Fitting a nanobody to a strand surface of SecB

A surface built mainly from strands poses an awkward chemical problem. Its hydrocarbon side chains sit among amides and charges, so a binder has to cover the greasy parts without depriving the polar ones of partners. The site studied here had that mixed character, with an adjoining loop that carried an aspartate and a serine. It belonged to SecB, a preprotein translocase subunit from Pseudomonadaceae, and the binder was a nanobody of 116 residues.

Target sequence: MTNHPIQLLNVLVDELNITVHDRVNFAGADYPKTFDYSVGRTEFDEASKIIAVKVIVSIKPEDPERIDRPFSMTVAVAAQFVVDTEVFPMDKLEQWANHNAPIVILPYVREQAYSLSVRAGFDPIILPLVEVPTIKIQKP

Starting nanobody: QVQLVESGGGLVQPRGSLRLSCAASGFIIGIGSISWYRQAPGKEREMVSTIVFGLNKTNYSDSVKGRFTISRDNAKNTVYLHMNSLKPEDTAVYYCNANYGLLKPWGQGTQVTVSS

The predicted pose of the binder on its target:
Amino acid sequence: MTNHPIQLLNVLVDELNITVHDRVNFAGADYPKTFDYSVGRTEFDEASKIIAVKVIVSIKPEDPERIDRPFSMTVAVAAQFVVDTEVFPMDKLEQWANHNAPIVILPYVREQAYSLSVRAGFDPIILPLVEVPTIKIQKP
Amino acid sequence: QVQLVESGGGLVQPRGSLRLSCAASGFIIGIGSISWYRQAPGKEREMVSTIVFGLNKTNYSDSVKGRFTISRDNAKNTVYLHMNSLKPEDTAVYYCNANYGLLKPWGQGTQVTVSS
Repeated sequence: MTNHPIQLLNVLVDELNITVHDRVNFAGADYPKTFDYSVGRTEFDEASKIIAVKVIVSIKPEDPERIDRPFSMTVAVAAQFVVDTEVFPMDKLEQWANHNAPIVILPYVREQAYSLSVRAGFDPIILPLVEVPTIKIQKP
Repeated sequence: QVQLVESGGGLVQPRGSLRLSCAASGFIIGIGSISWYRQAPGKEREMVSTIVFGLNKTNYSDSVKGRFTISRDNAKNTVYLHMNSLKPEDTAVYYCNANYGLLKPWGQGTQVTVSS
């Protein structure tokens, strides 16, 4: 088994937030469980060979004037990746950071979402798995 | 509130030595990287040395390799640049830059002057 030319250097939690709105009126009730995802990143740093990517997942009211769900939640996780520029095709780095890096980060987000929902007294939130395109790696 | 403060610059004779300090506050060194850059008058800023903490990897530009050493002191939350065998060409303002999560703070810079 050969290591990928891009490696996870660290994982930092930027936000873990859950706000309970109403445990009583939504007990056993059916309500929307949609998630908003967003992804941000830095530019690649030539000196350190690091690129950072952040994934934010949230559950928020569709109408801020109405309580339409038992809780709101936000999970934000950032990761730094180190790139072997001798092996990884650098013209593909932006695509990798936009599409592949979030998949590496999502398990960390998924675990936190699960933990927060259970601790707030609700059925666990399990974020879905996501498909991504494969980037082919060429060795020199 | 994340800050880097350089110190230790000054006037030094050729073949002399200096130690620059990059003191971090608002975070603990050990995540991401800290790099030293320099900029001489009329020239572009250039990388001098980098330490990548998770890998314990240090890098140097060709112009300083063998003469400069980057190191850290976790107890003081500080990264050092040990400069030996200094040349007039090393005269510049030296900056440290951290790469911490999505934050890339810069210090204010410290002047190093190698007299000829």

Every structure was computed, and every statement about binding was drawn from those models without experimental measurement. Residues were numbered sequentially along each chain, with no antibody numbering scheme.

At the start, the binder's Ile31 in CDR1 lay against target Asn10 and Leu12. In CDR2, Thr50 and Val52 met the target's loop around Ser48, while Leu55 covered target Leu9 and Val82. In CDR3, Asn99 hydrogen-bonded to target Asp45, Ser48 and Gln80, both Asn99 and Gly101 made backbone hydrogen bonds with Gln80, and Leu102 rested on target Thr42, Ala52 and Lys54. Each round changed the binder and was compared with the parent sequence, meaning the best design up to that point.

The first round put phenylalanine in place of Ile31, and computed binding went down. Isoleucine had fitted against target Asn10 and Leu12, whereas the variant had no reliably modelled position on the target. A rigid ring may have been too bulky for that spot.

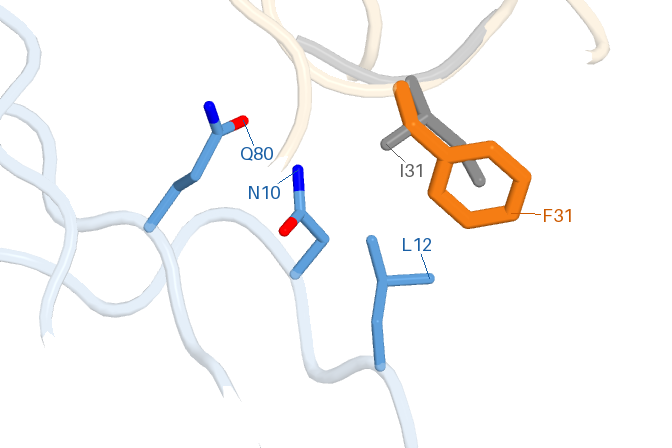
Phenylalanine in place of Ile31 near target Asn10, Leu12 and Gln80, with the old side chain gray, the new one orange and target residues blue. Dashes in these pictures mark polar contacts in a single prediction; a bond that most other predictions lack is treated as absent in the text.

Arginine in place of Gly32, together with leucine in place of Tyr100, made the modelled interaction much weaker. The glycine had lain at the fringe of target Leu9, Asn10, Ile50 and Gln80, and the tyrosine had only brushed Gln80. No dependable complex emerged, and this round could not apportion the loss.

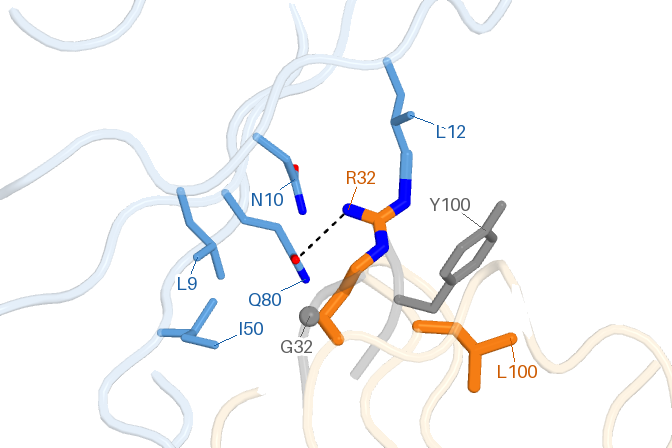
Arginine at 32 and leucine at 100, with target Leu9, Asn10, Leu12, Ile50 and Gln80.

Tryptophan in place of Asn59, in CDR2, was strongly disfavored by the calculation. Asparagine had only grazed target Ala47, and the variant could not be placed with confidence. So faint an original contact did little to explain the drop.

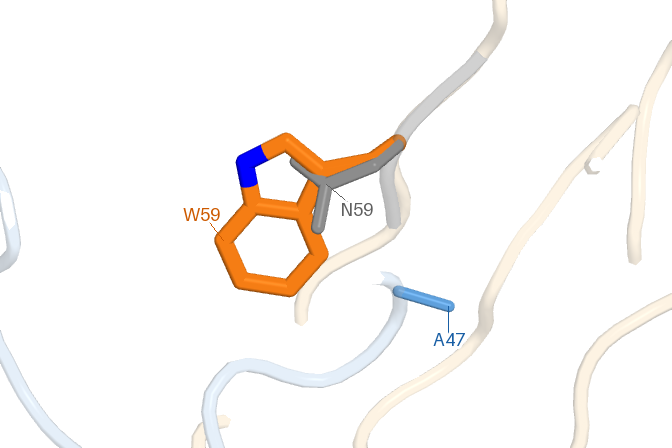
Tryptophan in place of Asn59 beside target Ala47.

The next round used phenylalanine in place of Tyr100 and arginine in place of Lys104, and came out far behind in the prediction. These CDR3 residues had made marginal contact with target Gln80 and Asp45, respectively. Both changes were chemically conservative, yet the binder's position became uncertain, for no reason evident in the contacts.

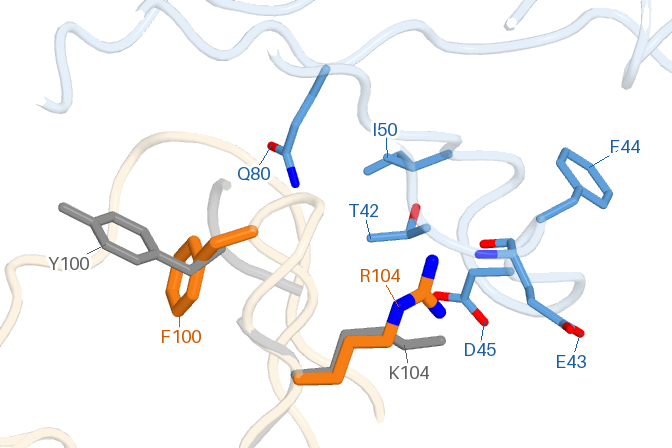
Phenylalanine at 100 and arginine at 104, with target residues including Thr42, Asp45, Ile50 and Gln80.

Glutamine in place of Leu102 was predicted to weaken binding greatly. Leucine had covered target Thr42, Ala52 and Lys54, all of which offered some hydrocarbon surface. The variant gave no trustworthy arrangement, perhaps because an amide would have given up water there without finding good partners.

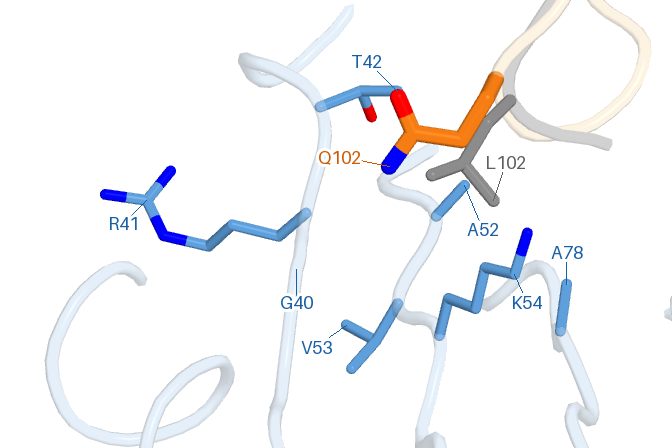
Glutamine in place of Leu102, with target residues including Thr42, Ala52 and Lys54.

With leucine in place of Tyr100 as the sole change, computed binding fell steeply. The model no longer settled on a convincing complex, although tyrosine had scarcely reached target Gln80. Its ring may have helped shape CDR3, but the contacts could not establish that.

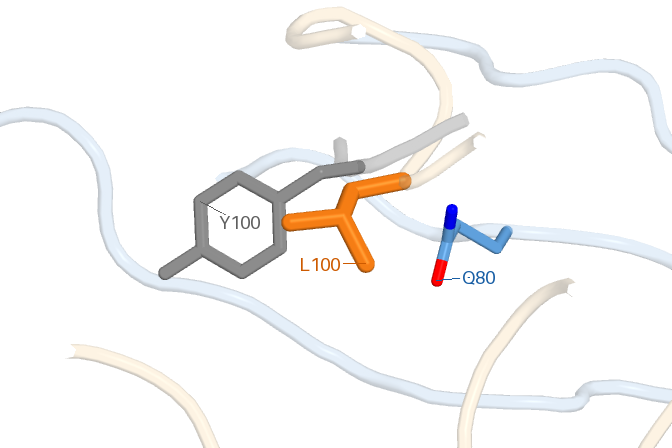
Leucine in place of Tyr100 near target Gln80.

Serine in place of Gly32, paired with phenylalanine in place of Tyr100, weakened the modelled interaction. Both original residues had been on the margin of target Gln80, and the variant's placement was too uncertain to show what adding one hydroxyl and removing another had done.

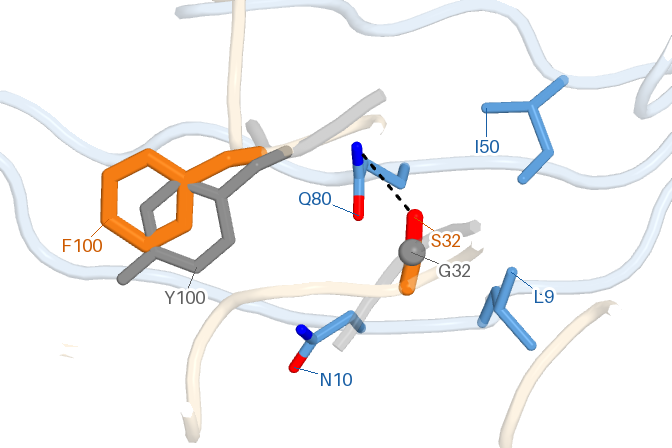
Serine at 32 and phenylalanine at 100, with target Leu9, Asn10, Ile50 and Gln80.

Aspartate in place of Gly32 and histidine in place of Tyr100 were heavily disfavored by the calculation. Again there was no reliable complex to inspect. A charge near target Leu9 and Ile50 could have been costly, as could a smaller, more polar ring at 100, but the two effects were not separable.

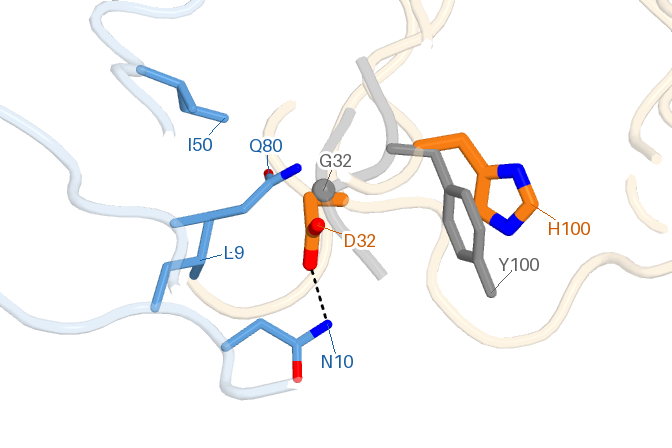
Aspartate at 32 and histidine at 100, with target Leu9, Asn10, Ile50 and Gln80.

Methionine in place of Leu102 made computed binding go up. It kept leucine's contacts with target Thr42, Ala52 and Lys54 and also reached Arg41, Val53 and Ala78, although the binder's Asn99 lost its hydrogen bond to target Ser48. A longer, flexible, nonpolar chain apparently spread better across these strands. Glutamine had offered similar reach, which suggested that nonpolar character mattered as well as length. The Met102 design became the parent sequence.

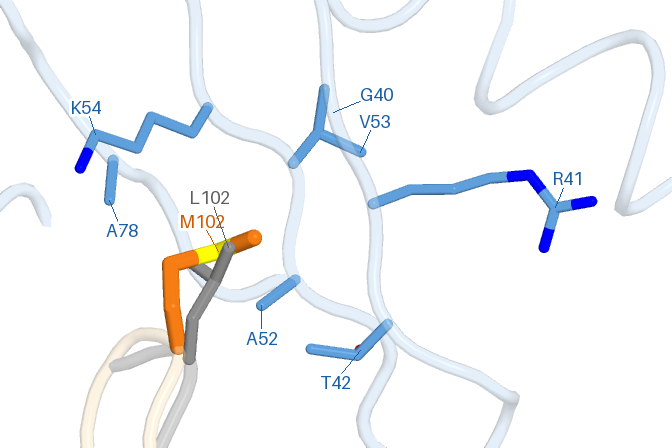
Methionine in place of Leu102, with target residues including Arg41, Thr42, Ala52, Val53, Lys54 and Ala78.

Tryptophan in place of Gly101 came out a long way behind in the prediction. Glycine had brought its backbone close enough to hydrogen-bond with target Gln80, while the variant could not be docked convincingly. A large side chain probably obstructed that approach or altered the turn of the loop.

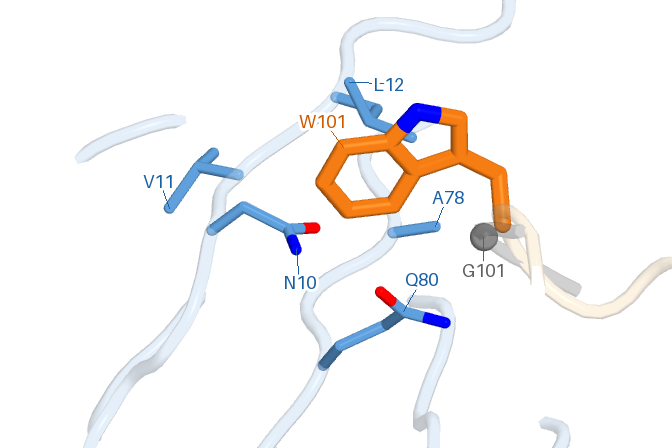
Tryptophan in place of Gly101, with target residues including Asn10, Leu12, Ala78 and Gln80.

Threonine in place of the binder's Gly54, in CDR2, was predicted to weaken binding sharply. Glycine had made only glancing contact with target Leu9, and the variant's position was unresolved. Branching next to the backbone might have strained the loop, though the contacts offered no explanation.

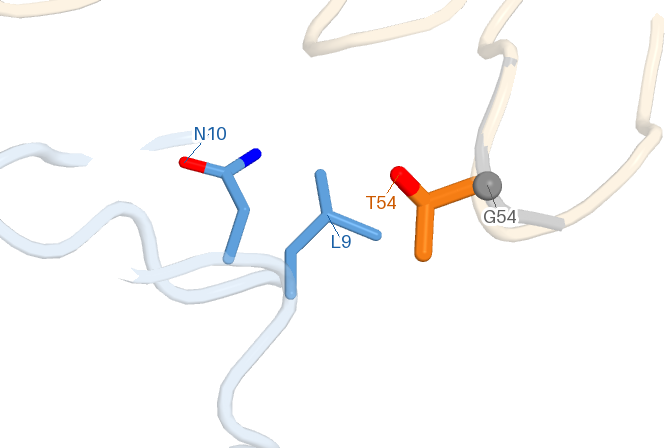
Threonine in place of the binder's Gly54, near target Leu9 and Asn10.

Threonine in place of Ser35, in CDR1, left computed binding about level. The added methyl group turned a passing contact with target Ala47 into closer packing, but that brought no clear advantage, and the parent sequence kept serine.

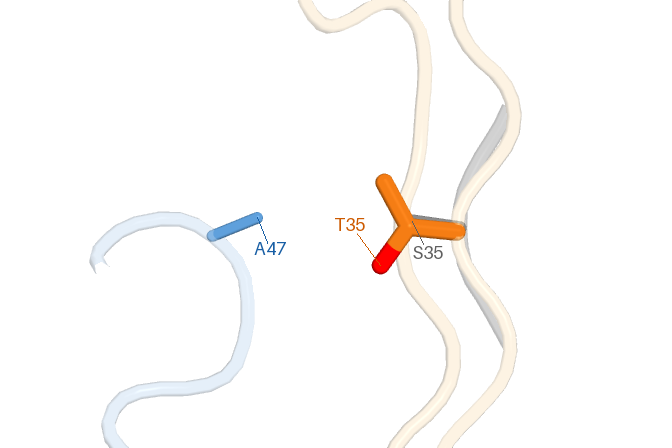
Threonine in place of Ser35 beside target Ala47.

With glutamate in place of Gly32, the modelled interaction got weaker. Glutamate pressed against target Leu9, Asn10 and Gln80 and hydrogen-bonded to Asn10. Elsewhere, the binder's Asn99 regained its bond to target Ser48, and its Lys104 formed a salt bridge with target Asp45. However, the binder's Ile31 came away from target Asn10 and Leu12, and Asn99 lost its side-chain bond to Gln80. The new contacts seemed to have displaced more useful ones.

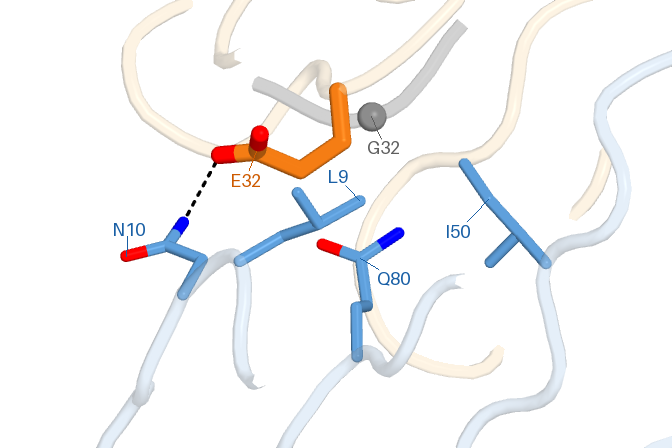
Glutamate in place of Gly32, with target Leu9, Asn10, Ile50 and Gln80.

Valine in place of Ile31 made little difference to the prediction. The shorter side chain held on to target Leu12 but let go of Asn10, suggesting that the nonpolar contact was the more important one. Isoleucine stayed in the parent sequence.

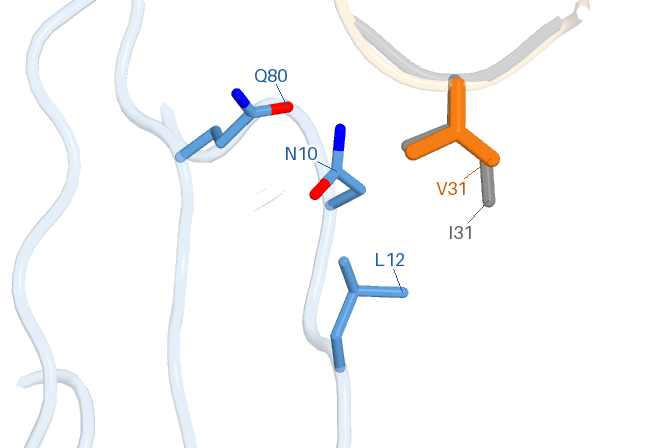
Valine in place of Ile31, with target Asn10, Leu12 and Gln80.

Phenylalanine in place of Tyr100, this time alone, was neither favored nor disfavored by the calculation. Tyrosine had skimmed target Leu12 and Gln80 in this parent sequence, and phenylalanine settled against Leu12. The hydroxyl therefore appeared dispensable here, but the change was not carried forward.

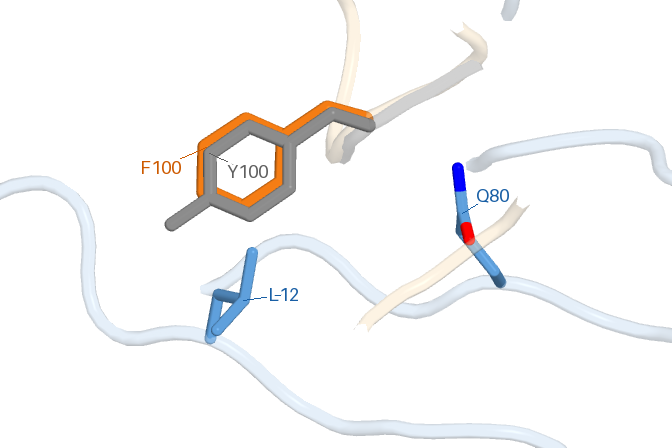
Phenylalanine in place of Tyr100, with target Leu12 and Gln80.

Lysine in place of the binder's Gly54, together with phenylalanine in place of Asn99, was predicted to strengthen binding greatly. The lysine only brushed target Leu9 and Asn10. Phenylalanine gave up asparagine's side-chain hydrogen bonds to target Asp45 and Gln80 but kept the backbone bond to Gln80, and its packing extended beyond Ile50 to Thr42, Asp45, Ile51 and Ala52. The binder's Lys104 also gained a salt bridge with target Asp45. Burial of the ring was a plausible source of the gain, although neither change was tested alone. Both entered the parent sequence.

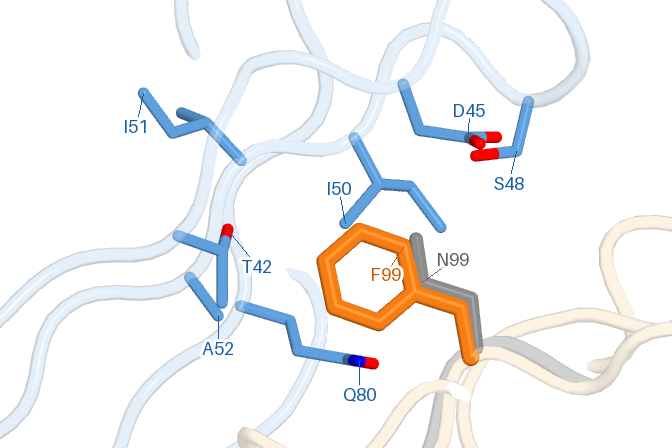
Phenylalanine in place of Asn99, with target residues including Thr42, Asp45, Ile50, Ile51, Ala52 and Gln80.

Histidine in place of Phe99, with phenylalanine in place of Tyr100, sent computed binding far down. Histidine retained target Thr42, Ile50 and the backbone bond to Gln80, but no longer packed against Asp45, Ile51 or Ala52. The binder's Lys104 traded its salt bridge for contact with target Thr42, while either ring at 100 lay on Leu12. Since phenylalanine at 100 had been neutral alone in the previous parent sequence, the smaller, more polar ring at 99 was the likelier cause.

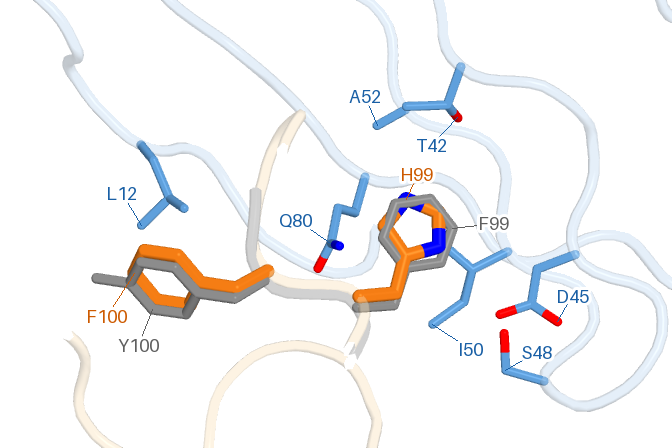
Histidine at 99 and phenylalanine at 100, with target residues including Leu12, Thr42, Asp45, Ile50 and Ala52.

Aspartate in place of Tyr100 and arginine in place of Lys104 came out behind in the prediction. Arginine preserved the salt bridge with target Asp45, but aspartate abandoned Leu12 and merely grazed Gln80. The binder's Phe99 lost touch with target Ile51, and its Lys54 gained a hydrogen bond to target Asn10. Reduced nonpolar packing could have accounted for the loss, though the pairing left the cause open.

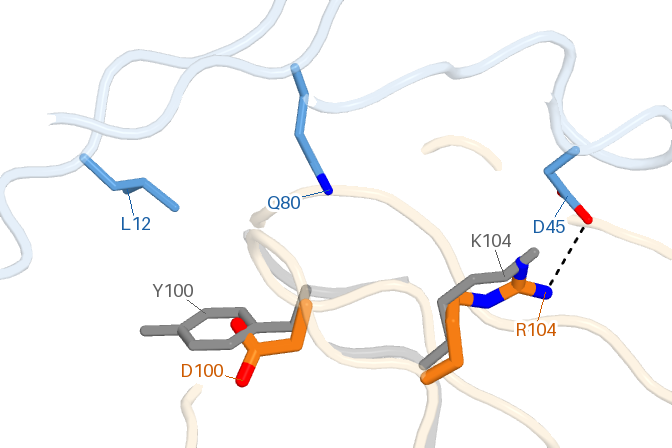
Aspartate at 100 and arginine at 104, with target Leu12, Asp45 and Gln80.

The best design overall therefore carried lysine in place of Gly54, phenylalanine in place of Asn99 and methionine in place of Leu102. Its interface was modelled with confidence, and its predicted binding was much stronger than that of the starting nanobody.

Final nanobody: QVQLVESGGGLVQPRGSLRLSCAASGFIIGIGSISWYRQAPGKEREMVSTIVFKLNKTNYSDSVKGRFTISRDNAKNTVYLHMNSLKPEDTAVYYCNAFYGMLKPWGQGTQVTVSS

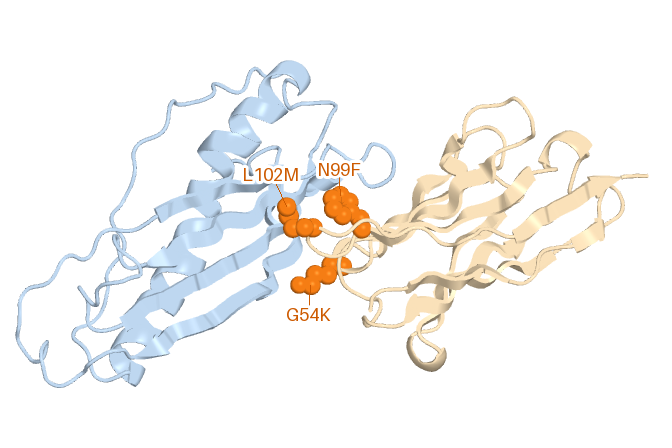
The whole final complex, with the target pale blue, the binder pale orange and the side chains that differed from the start as orange spheres.

For this target, the predictions favored broad nonpolar packing by CDR3 around a few polar anchors. Binder position 102 did best with flexible methionine across the target strands bearing Thr42 and Ala52. Position 99 did best with phenylalanine over target Ile50 and its neighbours, in a design that also had lysine at binder position 54. Position 100 suited tyrosine or phenylalanine near target Leu12, and position 31 suited isoleucine or valine against the same residue. The polar anchors were the backbone bonds from binder positions 99 and 101 to target Gln80, and a positive side chain at 104 facing target Asp45. The binder's Thr50, Val52 and Leu55 completed the interface at target Ala47, Ser48, Leu9 and Val82, but were never varied.

The predictions argued for keeping glycine at binder positions 32 and 101. They argued against phenylalanine at 31, threonine at 54, tryptophan at 59, leucine at 100 and glutamine at 102, and, less directly, against histidine at 99 and aspartate at 100. They did not favor extra hydrogen bonds that came at the expense of existing packing.